The binder covers a largely helical surface of a DUF1826 domain-containing protein from Chromobacteriaceae. Two stretches of the target chain supply most of this surface, with nonpolar side chains along the helices and several aspartates among them and in the adjoining loops. The binder is a 113-residue nanobody, numbered sequentially along its chain rather than by an antibody scheme.

Target sequence: MTIAANRYASARLSDNLADLAAIFDPNVELCLYRRPPIADIAGYLCRAGRDGLPGLGWRRVLTPGEAVDAPLADLPGREALYADIAWLCDLYATLTGCDRVGARLEVLSGAMCPRFHVDRIGLRLLCCYQGPGTEWLPDAAADRARLGVDTQSGLVRDAAAIGRALPFSVLLLKGAGWPGANGGAIHRSPAPAPGEPRVLLALDAVC

Starting nanobody: QVQLQESGGGLVQPGGSLRLSCAASGTSVSSWGMGWYRQAPGKERELVASIFRRDYPLYAESVEGRFTISRDNVKNTLYLQMNSLKPEDTAMYYCRDYRKNSWGQGTQVTVSS

Co-folded model of the target and the binder:
């Protein structure tokens, strides 16, 4: 499949990890690194899902290079999940320059934030391991004045421009706290399908 | 005022090597992150390599294994060692300081028989 050219400069999509450096472009609000599913992780979540995926609410402050030691069920593929979380933590710390990373691994049965919004923090990393990924609205397709309006009528100028991350994609989202940000990345949570909870990793700076 | 000055470009045969330099003033090459970009005629500017704090590099897939980004904090200079050069590496090469979003003026690299 040919990767469609990104017509909206504020969202940078790529199959190449190095292109995450586009997050430093002032006109870029978000970057998405598309990567193939990691079979051992998908297998782990499938197996753990048969027991209802314990409410993970898992939260930890990680240091780059630190092994992940969360109390997840000891099933095949768990160590691949730990390794990927540690790797994403290292990547995030590298891009932000922060020495400590707040990590959350969530199991979500409903849309937490179904309205389009902008985070208040500087930069967030998201990776959805299972279920539908985060949706975003590129700046050129939006009327930001409508973000605070109840219905958000008129917010979306071009609905075809709304993007969605596939599972395992790595998404970087600027928030309003990013130095020099032009308002930050407009995004929302999709609703999971019935019986298909989302498994979401979120990384934030602890500086 | 940030100033970035690239040098080291030139004409080289396929399979050859070049080392690009980017002398910085008004910013430290080690403060956050820097990168090398390139632009061929008729194409968009593209990332070649980045280096971040703790000397952590990221490379475009097309150059990984052939190019090495590095920096010298004493000389305040960013480098790009380019080995096994190919005709498709022909481009104007620019350095960039991510903290200040500043660019150099570029140095031409031409790889041809």
């Amino acid at each position: 499949m040919t990767i469609a050219a990104n017509r909206y400069a504020s969202a940078r999509l790529s199959d190449n990890l190095a292109d995450l450096a586009a997050i430093f472009d002032p006109n870029v609000e978000l970057c998405l690194y598309r990567r193939p599913p990691i079979a051992d992780i998908a297998g782990y979540l499938c197996r753990a899902g048969r027991d209802g995926l314990p409410g993970l609410g898992w939260r930890r402050v990680l240091t780059p290079g630190e092994a992940v030691d969360a109390p997840l069920a000891d099933l095949p593929g768990r160590e691949a999940l730990y390794a990927d979380i540690a790797w994403l933590c290292d990547l995030y710390a590298t891009l932000t320059g922060c020495d400590r990373v707040g990590a959350r691994l969530e199991v979500l049965s409903g849309a937490m934030c179904p309205r389009f919004h902008v985070d208040r923090i500087g930069l967030r990393l998201l990776c959805c391991y299972q279920g539908p990924g985060t949706e975003w609205l590129p700046d050129a397709a939006a009327d930001r004045a409508r973000l605070g309006v109840d219905t958000q009528s008129g917010l979306v100028r071009d609905a075809a421009a709304i993007g969605r991350a596939l599972p395992f994609s790595v998404l970087l989202l600027k928030g309003a706290g990013w130095p020099g940000a032009n308002g930050g990345a407009i995004h929302r949570s999709p609703a999971p399908a019935p019986g298909e909870p989302r498994v979401l990793l979120a990384l934030d700076a602890v500086c | 005022q940030v100033q970035l000055q690239e040098s080291g470009g030139g004409l080289v045969q396929p399979g050859g090597s070049l080392r690009l330099s980017c002398a910085a003033s008004g910013t430290s090459v080690s403060s956050w992150g820097m990168g090398w970009y390139r632009q061929a005629p008729g194409k968009e500017r593209e990332l070649v390599a980045s280096i971040f704090r703790r000397d952590y590099p990221l490379y475009a897939e097309s150059v990984e294994g052939r190019f090495t980004i590095s920096r010298d904090n004493v000389k305040n200079t960013l480098y790009l060692q380019m080995n096994s050069l190919k005709p498709e590496d022909t481009a104007m090469y620019y350095c960039r300081d991510y903290r200040k979003n500043s660019w150099g003026q570029g140095t031409q690299v031409t790889v041809s028989s």

Every structure here is computed, and every gain, loss or lack of change in binding is an estimate rather than a measurement.

In the starting model, binder F52 in CDR2 rests against target F24, T94 and L95, and binder Y56 also meets T94. Binder L47 and L58 cover target A18, with L58 reaching L17 as well. From CDR3, R96 and Y98 lie against target F24. Binder W32 (CDR1), R53 (CDR2) and R96 make hydrogen bonds to the target backbone at L95, G97 and F24, respectively. Each mutant is built on and compared with the incumbent, the best design so far.

## Mutant 1: F52→Y/L58→Y

With F52→Y/L58→Y, the nanobody is predicted to bind far more weakly. In the starting design, these CDR2 residues cover two nonpolar patches, F52 at target F24, T94 and L95, and L58 at target L17 and A18. The replacements add a hydroxyl to each position and a ring to position 58. The mutant cannot be placed reliably on the target, so there are no new contacts to explain the loss or to assign it to either tyrosine. The starting design remains the incumbent.

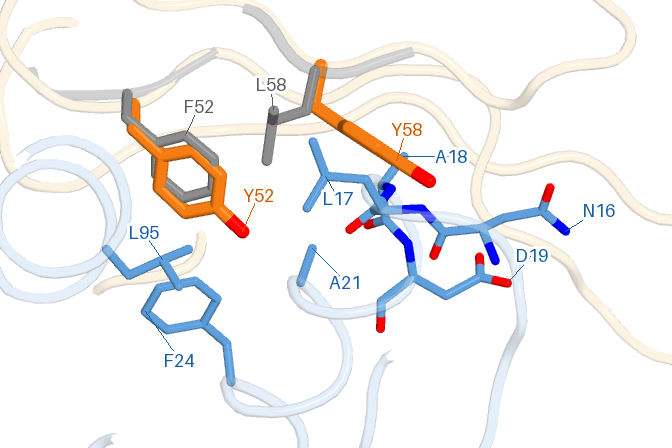
F52→Y/L58→Y laid onto the incumbent's pose near target L17, A18, F24 and L95, with old side chains in gray, new ones in orange and target residues in blue. Here and below, any dashes link polar atoms that lie close in one sampled model; only those that persist from model to model count as bonds in the text.

## Mutant 2: F52→Y/Y56→R

F52→Y/Y56→R gives a better predicted binder. Binder Y52 keeps the phenylalanine's contacts with target F24, T94 and L95, so tyrosine can fit here. At position 56, where the old ring simply leaned on target T94, arginine forms a salt bridge with target D90 and a hydrogen bond to T94. A long, positively charged side chain suits a helix face with an acid and a hydroxyl one turn apart. These bonds are a plausible source of the gain, although the two replacements are not tested separately. Both pass into the new incumbent.

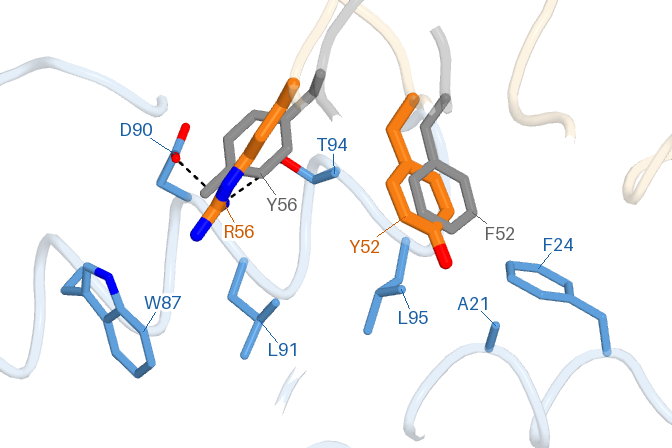
F52→Y/Y56→R, shown with target F24, D90, T94 and L95.

## Mutant 3: W32→Y

The CDR1 replacement W32→Y is predicted to boost binding. In the incumbent, the tryptophan hydrogen-bonds to the backbone of target L95 and lies against T96 and G97. Tyrosine preserves the bond and the T96 contact, and trades G97 for target F24. Binder R56 also settles against target T94. The slimmer ring may fit better beside F24 while still offering a polar group to the end of the helix. Y32 is carried forward.

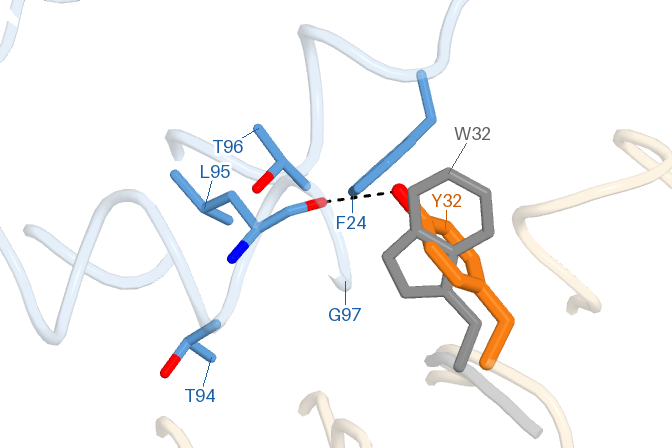
W32→Y beside target F24, L95, T96 and G97.

## Mutant 4: Y32→F/R96→M

Y32→F/R96→M is a much poorer predicted binder. In the incumbent, Y32 contacts target F24 and T96 and bonds to the L95 backbone, while R96 in CDR3 forms a salt bridge with target D25. Phenylalanine lacks the hydroxyl and methionine lacks the charge, so two polar groups disappear together. No dependable model of the complex emerges, and the share of each replacement is unknown. Neither is kept.

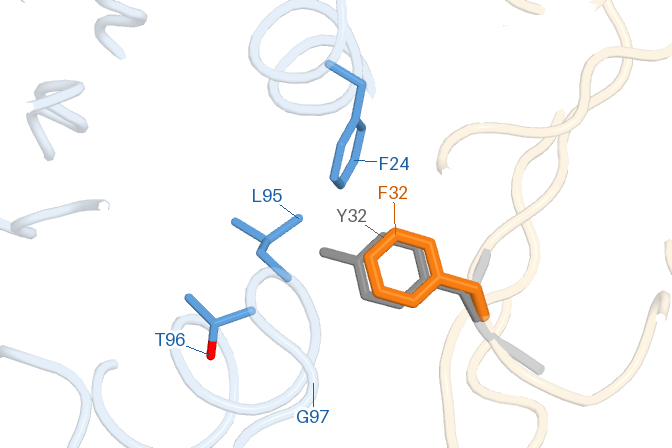
Y32→F laid onto the incumbent's pose, with target F24, L95, T96 and G97.

## Mutant 5: R54→Y

R54→Y, in CDR2, is predicted to diminish binding. The incumbent's R54 makes a second salt bridge to target D90, alongside that of R56. Tyrosine gives this up and only grazes target D99. The likely cost is that a polar contact with the helix is lost and the bulky ring supplies nothing in its place. R54 stays.

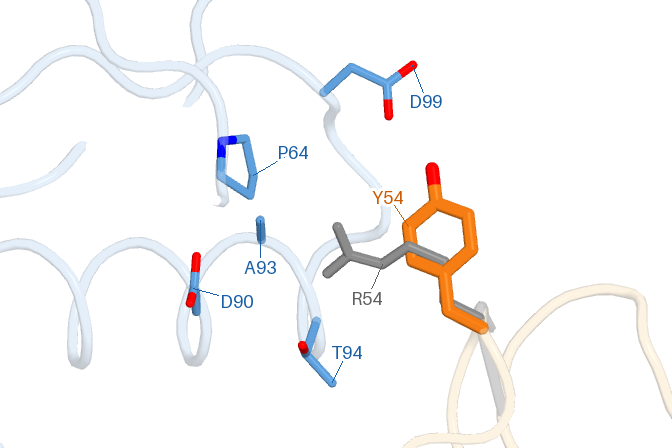
R54→Y among target P64, D90, T94 and D99.

## Mutant 6: S50→T

The S50→T mutant is predicted to bind much more weakly. Binder S50, in CDR2, only brushes target A21, whereas threonine presses against target A18. Elsewhere, binder Y32 loses both its contact with target F24 and its bond to the L95 backbone, and R56 loses its hydrogen bond to target T94. The extra methyl group may act as a wedge that shifts the nanobody, which would explain how one added contact accompanies losses across the interface. The incumbent keeps its serine.

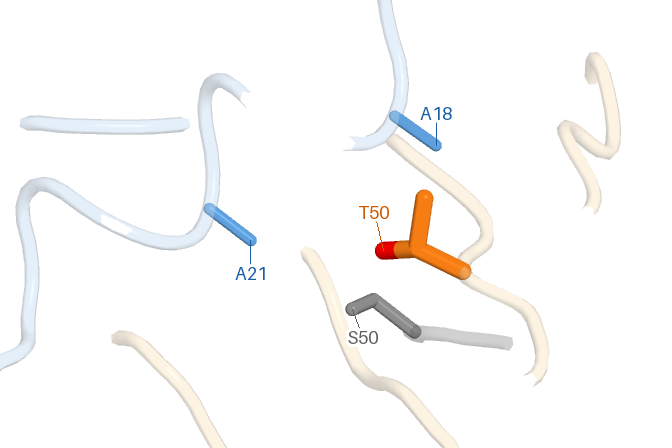
S50→T next to target A18 and A21.

## Mutant 7: R56→S

Predicted binding is sharply diminished by R56→S. Serine still touches target T94, but the hydrogen bond to that residue and the salt bridge with target D90 are gone. Binder Y32 also loses its bond to the target L95 backbone. This single replacement supports the reading of mutant 2: the reach and charge of arginine appear to matter here, and contact with T94 alone is a poor substitute. R56 is retained.

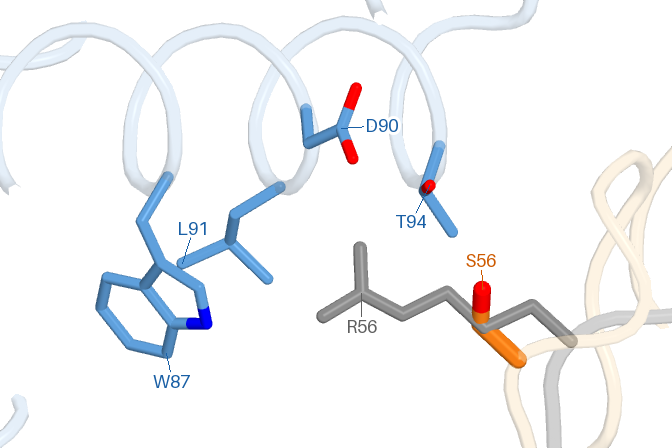
R56→S, shown with target W87, D90, L91 and T94.

## Mutant 8: L58→V

L58→V makes a far poorer predicted binder. Valine meets the same target residues as leucine, L17 and A18, so the contacts alone do not explain the drop. One possibility is that a shorter side chain, branched close to the backbone, covers this nonpolar patch less fully. The incumbent is unchanged.

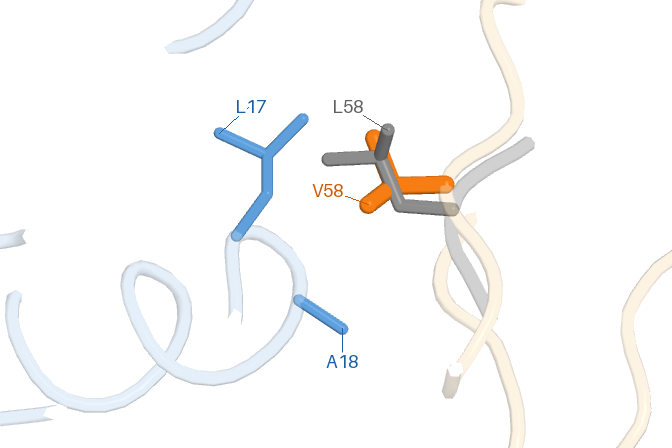
L58→V facing target L17 and A18.

## Mutant 9: Y59→L/Y98→I

The double mutant Y59→L/Y98→I is predicted to bind far more weakly. Binder Y59, in CDR2, skims target N16 and A18, and leucine retains only the faint A18 contact. In CDR3, Y98 spans target A21 and F24, while isoleucine reaches F24 alone. Exchanging broad rings for smaller aliphatic groups probably leaves this helix less well covered, though the loss cannot be divided between the two positions. Both tyrosines stay.

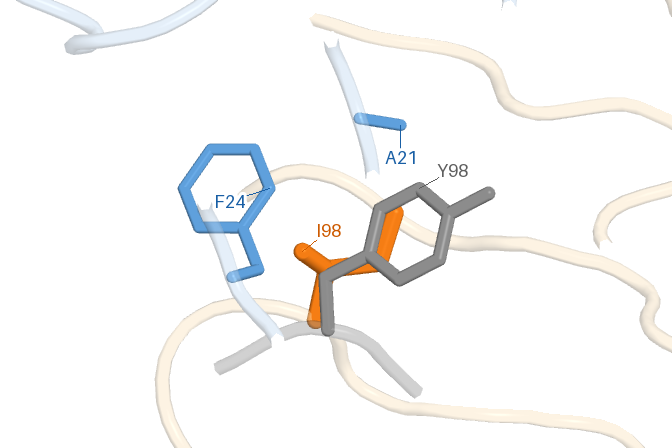
Y98→I beside target A21 and F24.

## Mutant 10: Y32→F/R96→L

Y32→F/R96→L is predicted to diminish binding greatly. As in mutant 4, it removes the hydroxyl of Y32, the residue bonded to the target L95 backbone, and the charge of R96, which pairs with target D25. Again the model finds no reliable placement. Neither nonpolar residue tried at binder position 96 works alongside F32, but because both mutants contain F32, they do not isolate the role of the arginine. The incumbent stands.

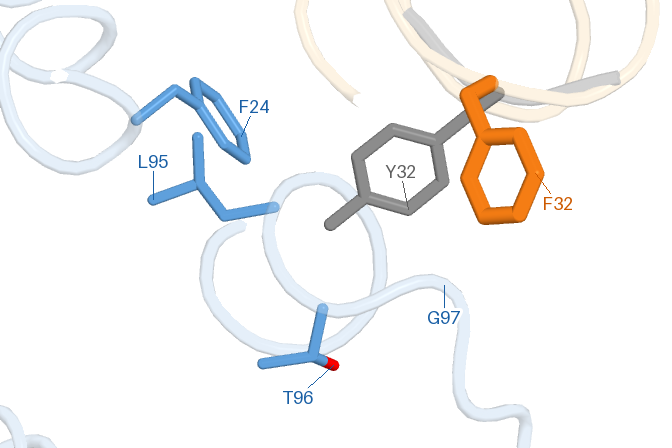
Y32→F overlaid on the incumbent's pose near target F24, L95, T96 and G97.

## Mutant 11: P57→T/L58→Y

With P57→T/L58→Y in CDR2, the nanobody is predicted to bind more tightly. Neither proline nor threonine at position 57 makes a lasting contact with the target, and Y58 covers target L17 and A18 as leucine did. Binder Y32 gains contact with target G97, while R56 gives up its hydrogen bond to target T94.

The larger ring may cover the patch more fully, and removing proline may let the neighboring backbone adjust. Y58 also appears in mutant 1, with P57 and a different set of surrounding residues, so its value may depend on context. The gain belongs to the pair, and both replacements enter the incumbent.

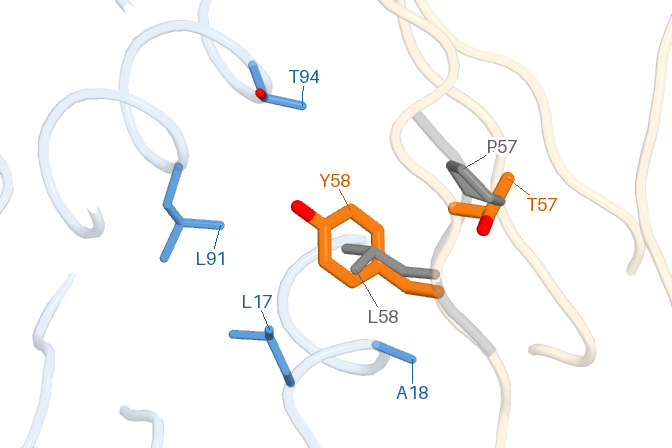
P57→T/L58→Y, shown with target L17, A18, L91 and T94.

## Mutant 12: R54→N

R54→N leaves predicted binding essentially unchanged. In this incumbent, R54 touches target P64, forms a salt bridge with D90 and hydrogen-bonds to T94. Asparagine keeps only T94, lying against it and bonding to it, and binder R53 loses its packing against target G97. Read together with R54→Y, this suggests that position 54 benefits from a polar contact with the helix but need not be charged. With no gain, R54 remains.

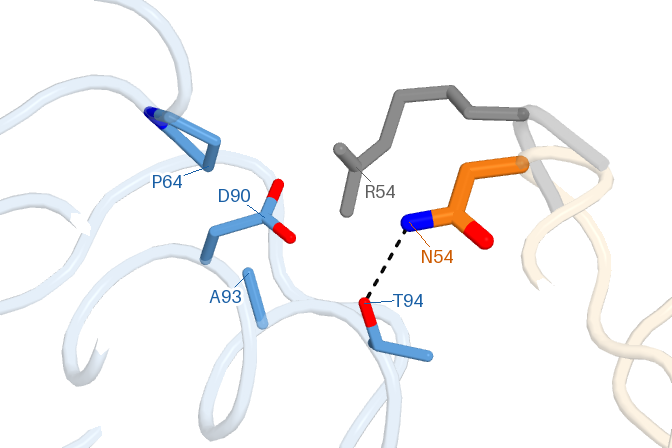
R54→N near target P64, D90, A93 and T94.

## Mutant 13: Y32→L/R99→M

Y32→L/R99→M is predicted to bind about as tightly as the incumbent. Binder Y32 now contacts target F24, L95, T96 and G97 and bonds to the L95 backbone, whereas leucine keeps only the F24 and T96 contacts. Position 99, in CDR3, has no stable target contact as either arginine or methionine. Unless M99 compensates indirectly, the hydrogen bond at position 32 seems dispensable here. That makes the loss of R96 a stronger suspect in mutants 4 and 10, without proving it. Neither replacement is adopted.

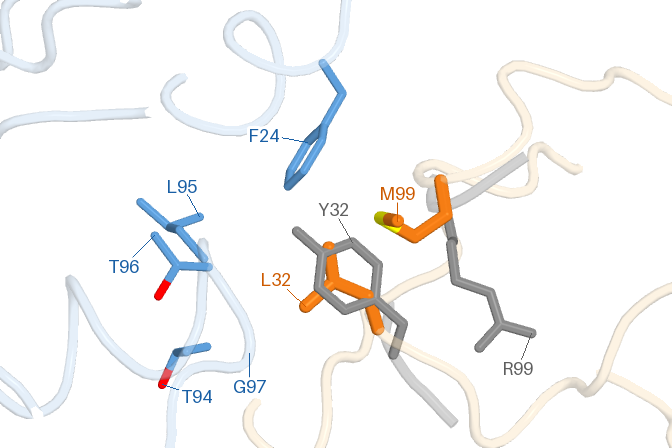
Y32→L/R99→M, shown with target F24, L95, T96 and G97.

## Mutant 14: Y32→W/Y52→W

Y32→W/Y52→W yields a poorer predicted binder. W32 holds target T96 and G97 but loses F24 and L95, along with the backbone hydrogen bond. W52 meets target F24, T94 and L95, just as tyrosine does. The result agrees with the preference for tyrosine over tryptophan in mutant 3, although the added bulk at position 52 could also contribute. The incumbent keeps both tyrosines.

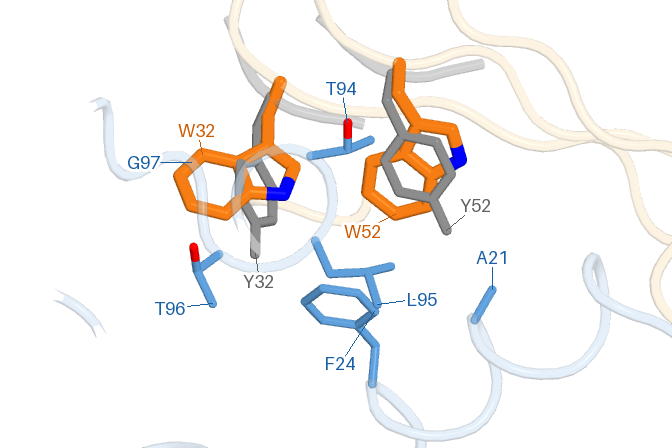
Y32→W/Y52→W around target F24, T94, L95, T96 and G97.

## Mutant 15: Y32→G/R56→Q

Y32→G/R56→Q is predicted to bind much more weakly. Glycine removes the whole side chain that lay against target F24, L95, T96 and G97. Glutamine cannot reproduce the salt bridge to target D90 made by R56, which also rests on T94. The complex has no trustworthy modelled arrangement, so either or both losses may be responsible. Neither replacement is carried forward.

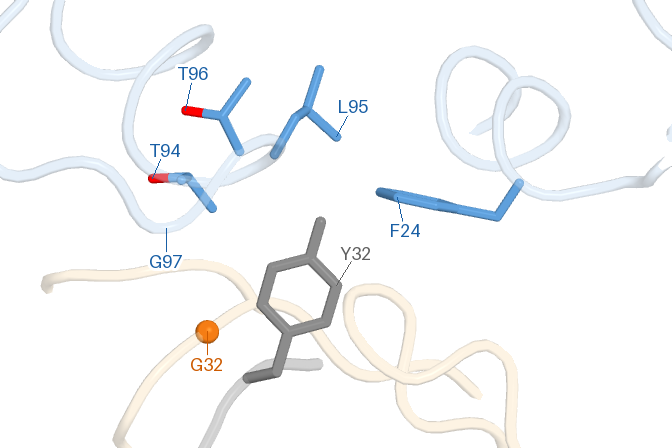
Y32→G beside target F24, L95, T96 and G97.

## The final design and what the target favors

The best design overall is mutant 11, which differs from the start by W32→Y/F52→Y/Y56→R/P57→T/L58→Y. It is a far better predicted binder than the starting nanobody, and its interface is modelled with confidence.

Final nanobody: QVQLQESGGGLVQPGGSLRLSCAASGTSVSSYGMGWYRQAPGKERELVASIYRRDRTYYAESVEGRFTISRDNVKNTLYLQMNSLKPEDTAMYYCRDYRKNSWGQGTQVTVSS

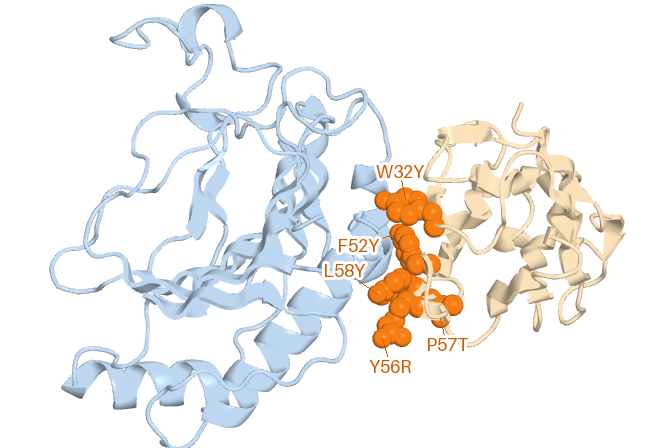
The final complex, with the target in pale blue, the binder in pale orange and the side chains that differ from the start as orange spheres.

The predictions favor a nonpolar center gathered around target F24, covered by binder Y32, Y52 and Y98, with Y32 and Y52 also meeting target L95. Position 32 does better with tyrosine than with tryptophan, and leucine is tolerated there in combination with M99. The neighboring target patch at L17 and A18 is best served by binder Y58 paired with T57, while framework L47 also covers A18 and the backbone of Y59 bonds to target N16.

Around this center, the models favor arginines facing the target's aspartates. Binder R56 at target D90 has the clearest support. R54 shares that aspartate but can give way to an asparagine that bonds to target T94. Binder R53 and R96 pair with target D99 and D25 and bond to the target backbone at G97 and F24, respectively, although neither is tested alone.

The changes to avoid, by these predictions, are threonine in place of the small serine at binder position 50, tyrosine at 54, serine at 56 and valine at 58. The models also disfavor replacing Y59 and Y98 together with aliphatic residues, placing tryptophans at both 32 and 52, and removing the charge of R56 or R96 while also paring back Y32.